The target is a Tpr domain protein, a putative component of the TonB system, from Methanothrix sp.

Target sequence: MKKYKESHACLDEALRINPRHVSCWTIKGWAFNCQNKHKDALVYLDRAIELDPHYVDAWYQKHLALNDLNRKAEADVALAKARELGFKG

Starting binder sequence: SKVEELKEKLREAYKLFKELFSDLEEEEEEEDKPNGGPPPKQRRKFRGMLDFLRRVLEELEEEQELEEEEKKEEEEEEEKRKKKKKKE

This is the structural model for those sequences.
Amino acid sequence: MKKYKESHACLDEALRINPRHVSCWTIKGWAFNCQNKHKDALVYLDRAIELDPHYVDAWYQKHLALNDLNRKAEADVALAKARELGFKG
Amino acid sequence: SKVEELKEKLREAYKLFKELFSDLEEEEEEEDKPNGGPPPKQRRKFRGMLDFLRRVLEELEEEQELEEEEKKEEEEEEEKRKKKKKKE
Repeated sequence: MKKYKESHACLDEALRINPRHVSCWTIKGWAFNCQNKHKDALVYLDRAIELDPHYVDAWYQKHLALNDLNRKAEADVALAKARELGFKG
Repeated sequence: SKVEELKEKLREAYKLFKELFSDLEEEEEEEDKPNGGPPPKQRRKFRGMLDFLRRVLEELEEEQELEEEEKKEEEEEEEKRKKKKKKE
């Protein structure tokens, strides 16, 4: 359905307005995870982490993407980082 | 303002994702599962994202309210200056 494409276009416009808004980068990555497009998710989640290496939600979403890609060692590192930064789950 | 523009675009994204979430619920409601097991994995991920986006919108609304209060205070001070000049 075209609604995923339109939703991502809105997020792209939000990033045009404020390209340093970490939550927007995280939301794009999270949305791609929901679509099972995990490689695409990593692109945006890595950008979020580059902007704020202490952003817990981005690390946790990265863990989920890597785990679903069967990249377990990297997934464990991302989860450990999220927990170090305060993730409680 | 930048905050207002960002909020408007994120609100649009929220509405579209919420419609996608509603479409997913309709597909699952065709099969009755009132006692059912856990919701599908995709739906749990989507719900978490919607909750997160809603919180981001609440933060932007608070920022916008503070900006509006600052503008209101500036307008009130400017009106005082105009009245003072008018008497001189």

The structures and the effects on binding described here were all computed, none measured, so each is a prediction.

### Variant 1: Leu6, Ala13, Leu16 and Phe46

The substitutions were serine in place of Leu6, leucine in place of Ala13, alanine in place of Leu16 and valine in place of Phe46. Together they made a far poorer predicted binder than the parent sequence, the best design so far, and none was kept. On the binder's first helix, Leu6 had packed against the target's Ala14 and His21, Ala13 against Leu11, and Leu16 against Glu6 and Ser7. Phe46, on the second helix, had covered Tyr4 and Cys34. The variant could not be placed on the target with confidence, so its new contacts cannot be read. Small, polar serine where greasy leucine had been may be part of the reason.

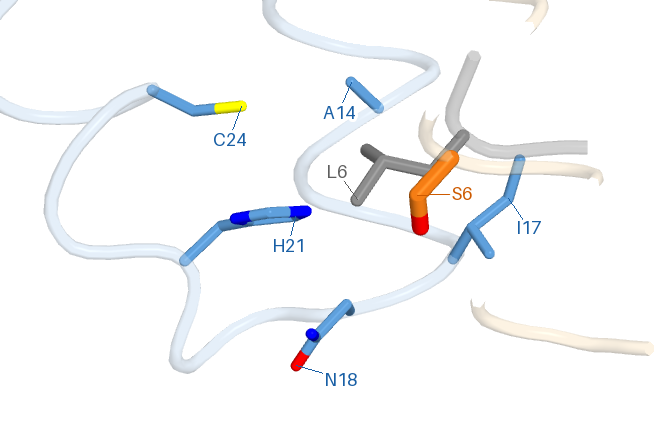
Serine in place of the binder's Leu6, with the old side chain in gray, the new one in orange and the target's Ala14, Ile17, Asn18, His21 and Cys24 in blue. These views use one predicted model apiece and draw its polar contacts as dashes; the text goes by what most predictions agree on, which may be fewer bonds.

### Variant 2: Glu5, Glu12, Lys41 and Met49

This variant carried arginine in place of Glu5, tyrosine in place of Glu12, arginine in place of Lys41 and alanine in place of Met49. It was predicted to bind far worse, and the parent sequence stood. Arg5 still lay against the target's Ile17, and Tyr12 stayed on Cys10 while adding a hydrogen bond to Glu6. On the second helix, Lys41 had formed a salt bridge with Asp68, but Arg41 held no steady contact. Met49 had packed on Trp30 and Ala31, and Ala49 kept only Trp30. Alanine may simply have been too small there, though the four changes were not separated.

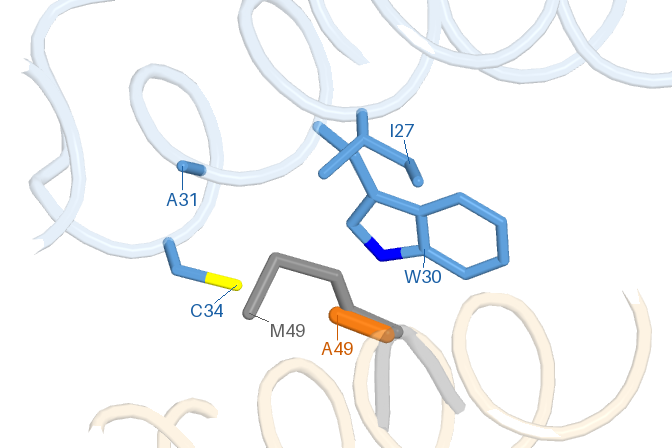
Alanine in place of the binder's Met49, beside the target's Ile27, Trp30, Ala31 and Cys34.

### Variant 3: Glu5, Glu12, Leu20 and Phe46

Here methionine stood in place of Glu5, leucine in place of Glu12, tyrosine in place of Leu20 and methionine in place of Phe46. Predicted binding was about the same, so the parent sequence did not change. Every new side chain kept its predecessor's neighbors on the target: Ile17 for Met5, Cys10 for Leu12, Lys3 and Tyr4 for Tyr20, and Tyr4 and Cys34 for Met46. A likely reason is that each replacement still offered enough greasy surface to cover them.

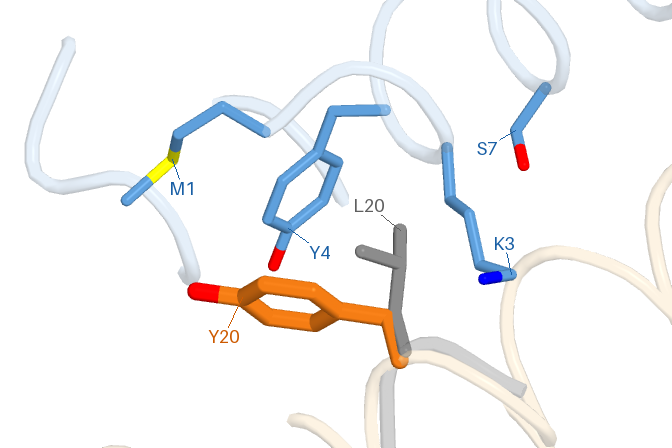
Tyrosine in place of the binder's Leu20, near the target's Met1, Lys3, Tyr4 and Ser7.

### Variant 4: Lys45, Phe46, Met49 and Glu62

All four substitutions fell on the second helix: glutamine in place of Lys45, valine in place of Phe46, leucine in place of Met49 and lysine in place of Glu62. The variant was a better predicted binder, and all four were carried into a new parent sequence. Gln45 gave up the salt bridge Lys45 had made with the target's Asp68, but kept its backbone hydrogen bond to Trp30 and its packing on Cys34. Val46 kept Cys34 and let go of Tyr4, which the binder's Phe17 picked up. Leu49 held Trp30 and Ala31 and added Ile27, while the binder's Arg55 gained a salt bridge with Asp57. Residue 62 touched nothing before or after. The extra greasy contact at Leu49 may have helped, but no single change can be credited.

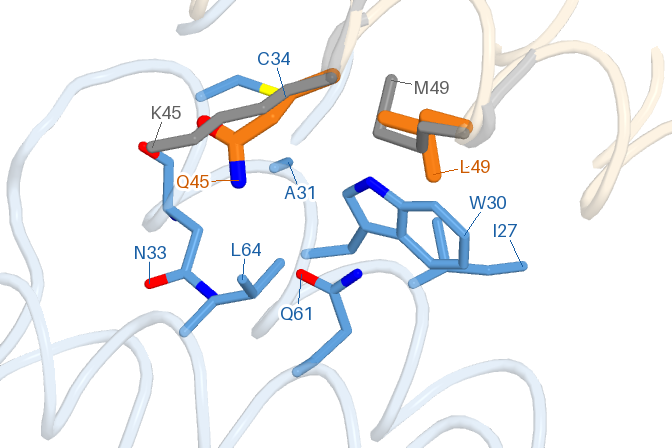
Glutamine in place of the binder's Lys45 and leucine in place of Met49, with the target's Ile27, Trp30, Ala31, Asn33, Cys34, Gln61 and Leu64.

### Variant 5: Glu8, Leu10 and Leu16

This one placed lysine at Glu8, valine at Leu10 and glycine at Leu16, all on the first helix. It was predicted to bind about as well as the parent sequence, which was retained. Residue 8 had no steady contact either way. Leu10 had packed on the target's Ala14 and Cys24, and Val10 met them only loosely, along with Ile27. Gly16 lost Glu6 and sat lightly near Lys3 and Ser7. Meanwhile the backbone of the binder's Ala13 formed a hydrogen bond to Ser7, which may have offset the thinner packing.

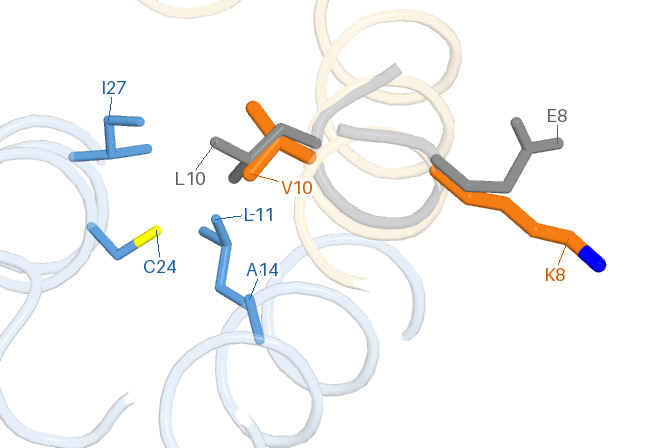
Valine in place of the binder's Leu10 and lysine in place of Glu8, near the target's Leu11, Ala14, Cys24 and Ile27.

### Variant 6: Lys2, Leu16 and Arg81

Proline in place of Lys2, glycine in place of Leu16 and phenylalanine in place of Arg81 made up this variant. Its predicted binding was essentially level, and the parent sequence stayed. Pro2 made only light contact with the target's Ile17, where Lys2 had packed firmly. Gly16 again lost Glu6 and grazed Ser7, and the binder's Glu19 came off Lys3. Residue 81 was clear of the target throughout. As before, a backbone hydrogen bond from Ala13 to Ser7 appeared, and it may have made up for the losses.

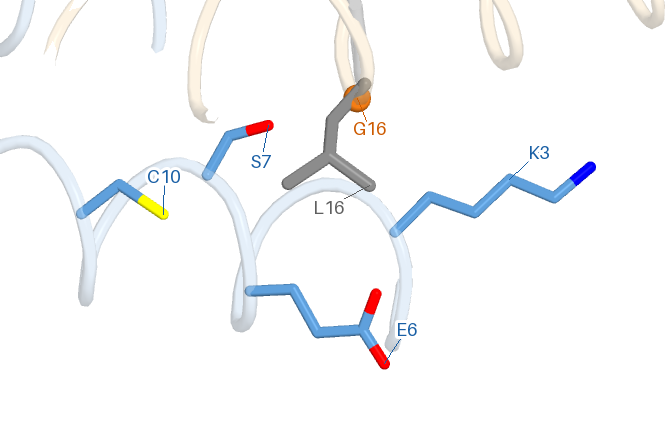
Glycine in place of the binder's Leu16, with the target's Lys3, Glu6, Ser7 and Cys10.

### Variant 7: Lys2, Glu5 and Glu59

The substitutions were proline in place of Lys2, arginine in place of Glu5 and glutamine in place of Glu59. There was no real change in predicted binding, and none was adopted. Pro2 once more only brushed the target's Ile17, while Arg5 packed on it as Glu5 had. Residue 59 made no steady contact in either form. Arginine's long carbon chain can rest against a greasy neighbor despite its charge, which may be why the swap was tolerated.

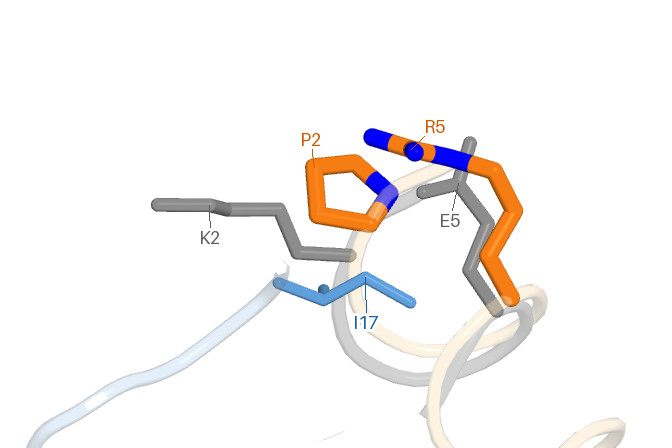
Proline in place of the binder's Lys2 and arginine in place of Glu5, beside the target's Ile17.

### Variant 8: Ala13, Leu20, Leu49 and Phe52

Phenylalanine replaced Ala13, tryptophan replaced Leu20, isoleucine replaced Leu49 and histidine replaced Phe52. The result was a predicted binder on a par with the parent sequence, which was kept. Phe13 spread from the target's Leu11 onto Ser7, Ile27 and Ala31. Trp20 held Tyr4 and reached Gln35, and Ile49 kept all of Leu49's contacts. Phe52 had packed on Ser23, Thr26, Ile27, Trp30, Tyr55 and Asp57. His52 kept the packing on Ile27 and Trp30 and formed hydrogen bonds to Tyr55 and Asp57. Those bonds may have compensated for the lost packing.

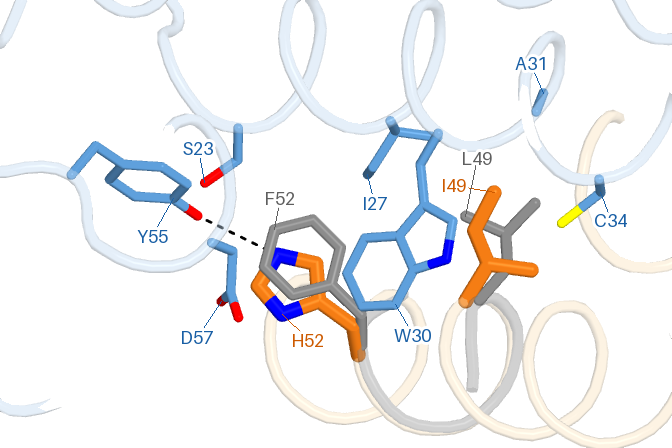
Histidine in place of the binder's Phe52 and isoleucine in place of Leu49, among the target's Ser23, Ile27, Trp30, Ala31, Cys34, Tyr55 and Asp57.

### Variant 9: Glu12, Phe17 and Leu53

This variant had leucine in place of Glu12, asparagine in place of Phe17 and lysine in place of Leu53. It was a far poorer predicted binder, so the parent sequence was unchanged. Phe17 had packed on the target's Tyr4, Ser7, Leu11 and Ala31, and Leu53 on Ile27, while Glu12 had only skimmed Cys10. No reliable placement emerged, so the new contacts are unknown. Putting a polar and a charged side chain at two greasy positions is a plausible cause.

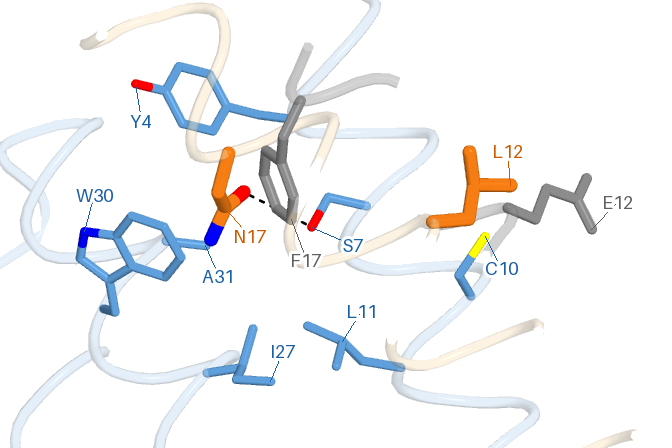
Asparagine in place of the binder's Phe17 and leucine in place of Glu12, near the target's Tyr4, Ser7, Cys10, Leu11, Ile27, Trp30 and Ala31.

### Variant 10: Lys9, Leu10, Lys41 and Phe52

Tryptophan in place of Lys9, glycine in place of Leu10, arginine in place of Lys41 and tyrosine in place of Phe52 were tried together. They were predicted to diminish binding greatly, and all were dropped. In the parent sequence, Lys9 packed on the target's Glu13 and Ala14, Leu10 on Ala14 and Cys24, and Phe52 on the patch around Trp30, while Lys41 paired with Asp68. The model again gave no trustworthy placement. Glycine's lack of a side chain at position 10 may have contributed, but the changes cannot be told apart.

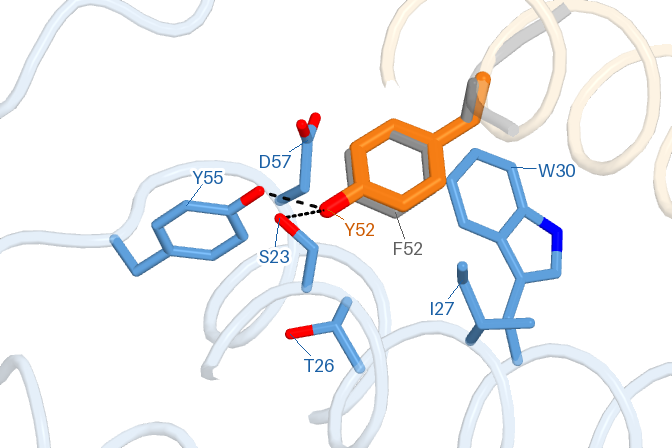
Tyrosine in place of the binder's Phe52, with the target's Ser23, Thr26, Ile27, Trp30, Tyr55 and Asp57.

### Variant 11: Lys9, Glu12 and Leu60

With methionine in place of Lys9, threonine in place of Glu12 and aspartate in place of Leu60, the variant was a poorer predicted binder, and the parent sequence held. Met9 kept the target's Glu13 and Ala14 and added Cys10, which Thr12 also packed against. Asp60 lost a light touch on His21. Elsewhere, the binder's Glu5 left Ile17 and Arg55 lost its salt bridge with Asp57. Removing Lys9's positive charge from beside the acidic Glu13 may also have cost something.

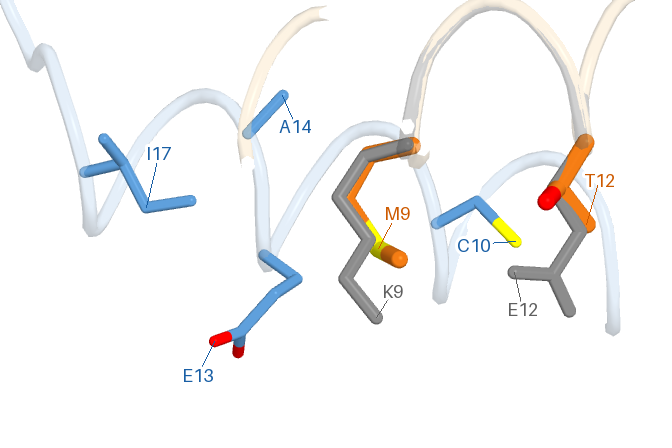
Methionine in place of the binder's Lys9 and threonine in place of Glu12, near the target's Cys10, Glu13, Ala14 and Ile17.

### Variant 12: Glu5, Leu6, Ala13 and Val46

The four substitutions were glutamine in place of Glu5, phenylalanine in place of Leu6, glycine in place of Ala13 and glycine in place of Val46. The variant was predicted to bind worse, and nothing was carried forward. Phe6 kept the target's Ala14 and His21 and added Ile17 and Asn18. The other three thinned out: Gln5 on Ile17, Gly13 near Ser7 and Cys10, and Gly46 on Cys34. The binder's Arg55 also lost its salt bridge with Asp57. The two glycines, with no side chains to pack, may have outweighed the gain at Phe6.

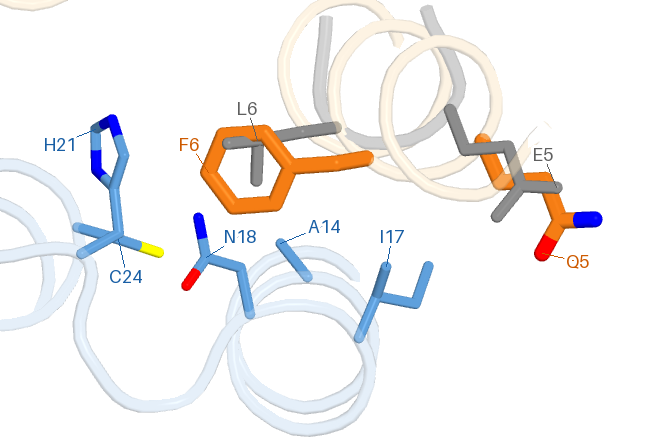
Phenylalanine in place of the binder's Leu6 and glutamine in place of Glu5, around the target's Ala14, Ile17, Asn18, His21 and Cys24.

### Variant 13: Leu20, Lys41, Leu53 and Val56

Phenylalanine in place of Leu20, arginine in place of Lys41, aspartate in place of Leu53 and alanine in place of Val56 gave a far poorer predicted binder. The parent sequence remained. Phe20 still packed on the target's Tyr4, and Arg41 kept the salt bridge with Asp68. Asp53 stayed against Ile27, while Ala56 touched Ser23 only lightly. The contacts do not fully explain so large a drop, though a negative charge against greasy Ile27 is a reasonable suspect.

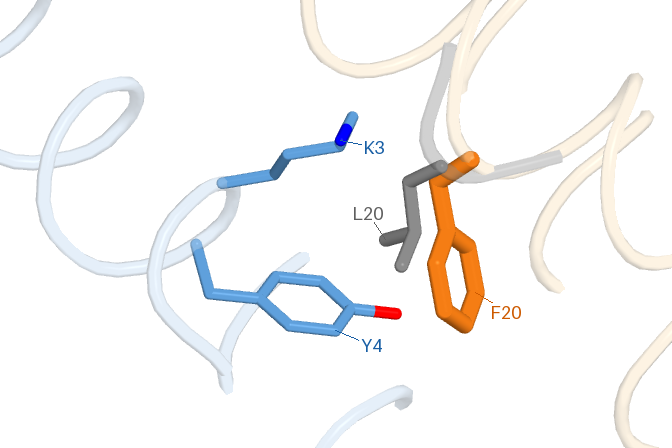
Phenylalanine in place of the binder's Leu20, beside the target's Lys3 and Tyr4.

### Variant 14: Leu16, Leu20 and Leu53

Three leucines changed: isoleucine in place of Leu16, valine in place of Leu20 and methionine in place of Leu53. The variant was a better predicted binder, and all three joined the parent sequence. Ile16 kept the target's Glu6 and Ser7 and added Lys3, Val20 kept Tyr4 and also added Lys3, and Met53 stayed on Ile27. The binder's Gln42 lost a hydrogen bond to Tyr4. The fuller packing around Lys3 may explain the gain, although the three changes were not tested apart.

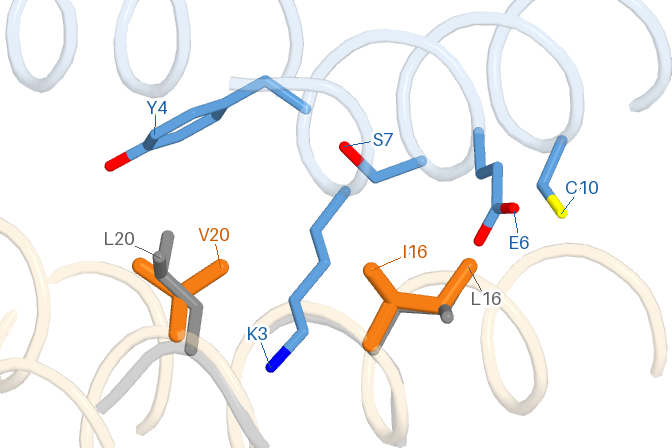
Isoleucine in place of the binder's Leu16 and valine in place of Leu20, with the target's Lys3, Tyr4, Glu6, Ser7 and Cys10.

### Variant 15: Phe17, Met53 and Leu60

Leucine in place of Phe17, isoleucine in place of Met53 and isoleucine in place of Leu60 left predicted binding about where it was, and the parent sequence was not altered. Leu17 kept the target's Tyr4 and Ser7 but no longer reached Leu11 or Ala31. Ile53 remained on Ile27, and Ile60 still only skimmed His21. All three replacements were greasy, which may be why the shorter reach at position 17 was tolerated.

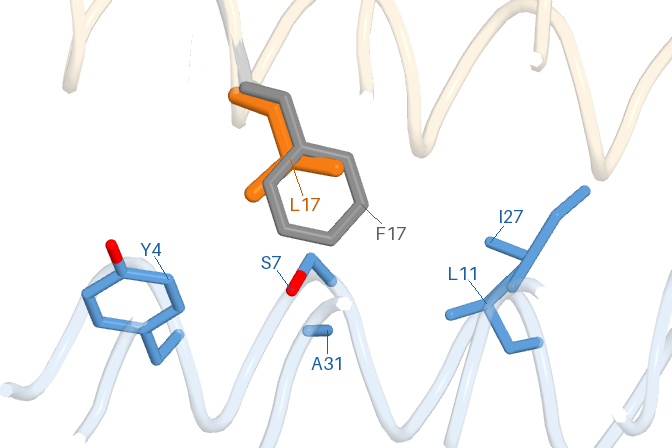
Leucine in place of the binder's Phe17, near the target's Tyr4, Ser7, Leu11, Ile27 and Ala31.

### Variant 16: Lys2, Glu5, Phe17 and Leu49

The substitutions were arginine in place of Lys2, tyrosine in place of Glu5, histidine in place of Phe17 and isoleucine in place of Leu49. This was a poorer predicted binder, and none was kept. Arg2 and Tyr5 both held the target's Ile17, with Tyr5 adding a hydrogen bond to Glu13, and Ile49 kept every contact of Leu49. His17 packed on Tyr4 and Ala31 and formed a hydrogen bond to Ser7, but lost Leu11. Histidine is more polar than phenylalanine, which may suit this greasy spot less well.

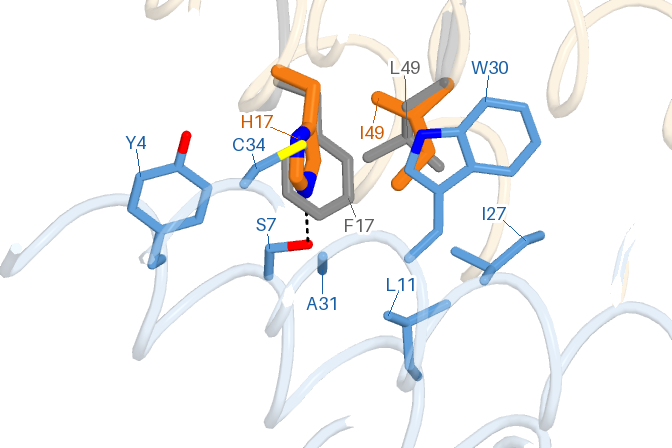
Histidine in place of the binder's Phe17 and isoleucine in place of Leu49, with the target's Tyr4, Ser7, Leu11, Ile27, Trp30, Ala31 and Cys34.

### The best design

The best design was the parent sequence as it stood after isoleucine 16, valine 20 and methionine 53 joined glutamine 45, valine 46, leucine 49 and lysine 62. It was a far better predicted binder than the starting design.

Final binder sequence: SKVEELKEKLREAYKIFKEVFSDLEEEEEEEDKPNGGPPPKQRRQVRGLLDFMRRVLEELEKEQELEEEEKKEEEEEEEKRKKKKKKE

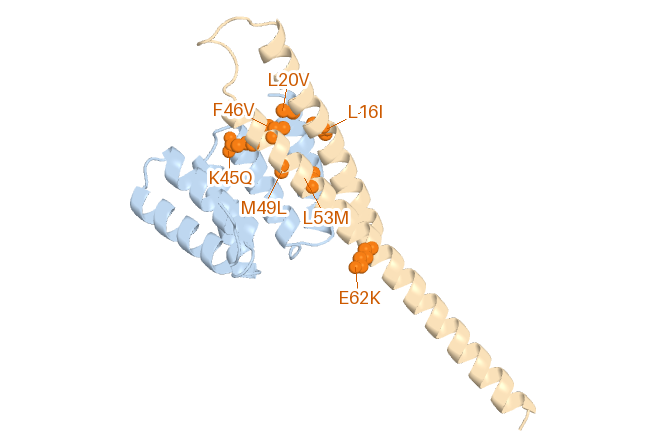
The whole final complex, with the target in pale blue, the binder in pale orange and the side chains that differ from the start as orange spheres.

### What this target wants from a binder

The predictions favor two helices that press greasy side chains onto the target. On the first, positions 6, 10, 16, 17 and 20 carry much of the contact. Position 20 accepted valine, tyrosine or tryptophan, and position 17 accepted leucine, while variants with asparagine or histidine there fared worse. Position 16 is more forgiving, since glycine was tolerated twice, though isoleucine was part of an improvement.

On the second helix, positions 49, 52 and 53 cover the target's Ile27 and Trp30. Leucine or isoleucine suits 49, and methionine, leucine or isoleucine suits 53. Phenylalanine works at 52, with histidine a tolerated alternative. At 46, valine is enough to cover Cys34.

Charge seems best kept to the edges, where Asp23 pairs with the target's Lys3 and Lys41 with Asp68. Arginine at 41 appeared only in variants that fared far worse, always in company, so keeping lysine is the cautious choice. Lysine at 9, beside Glu13, also looks worth keeping.

What to avoid, as far as grouped changes can show, is a charged residue at 53, serine at 6, or glycine at 10, 13 or 46.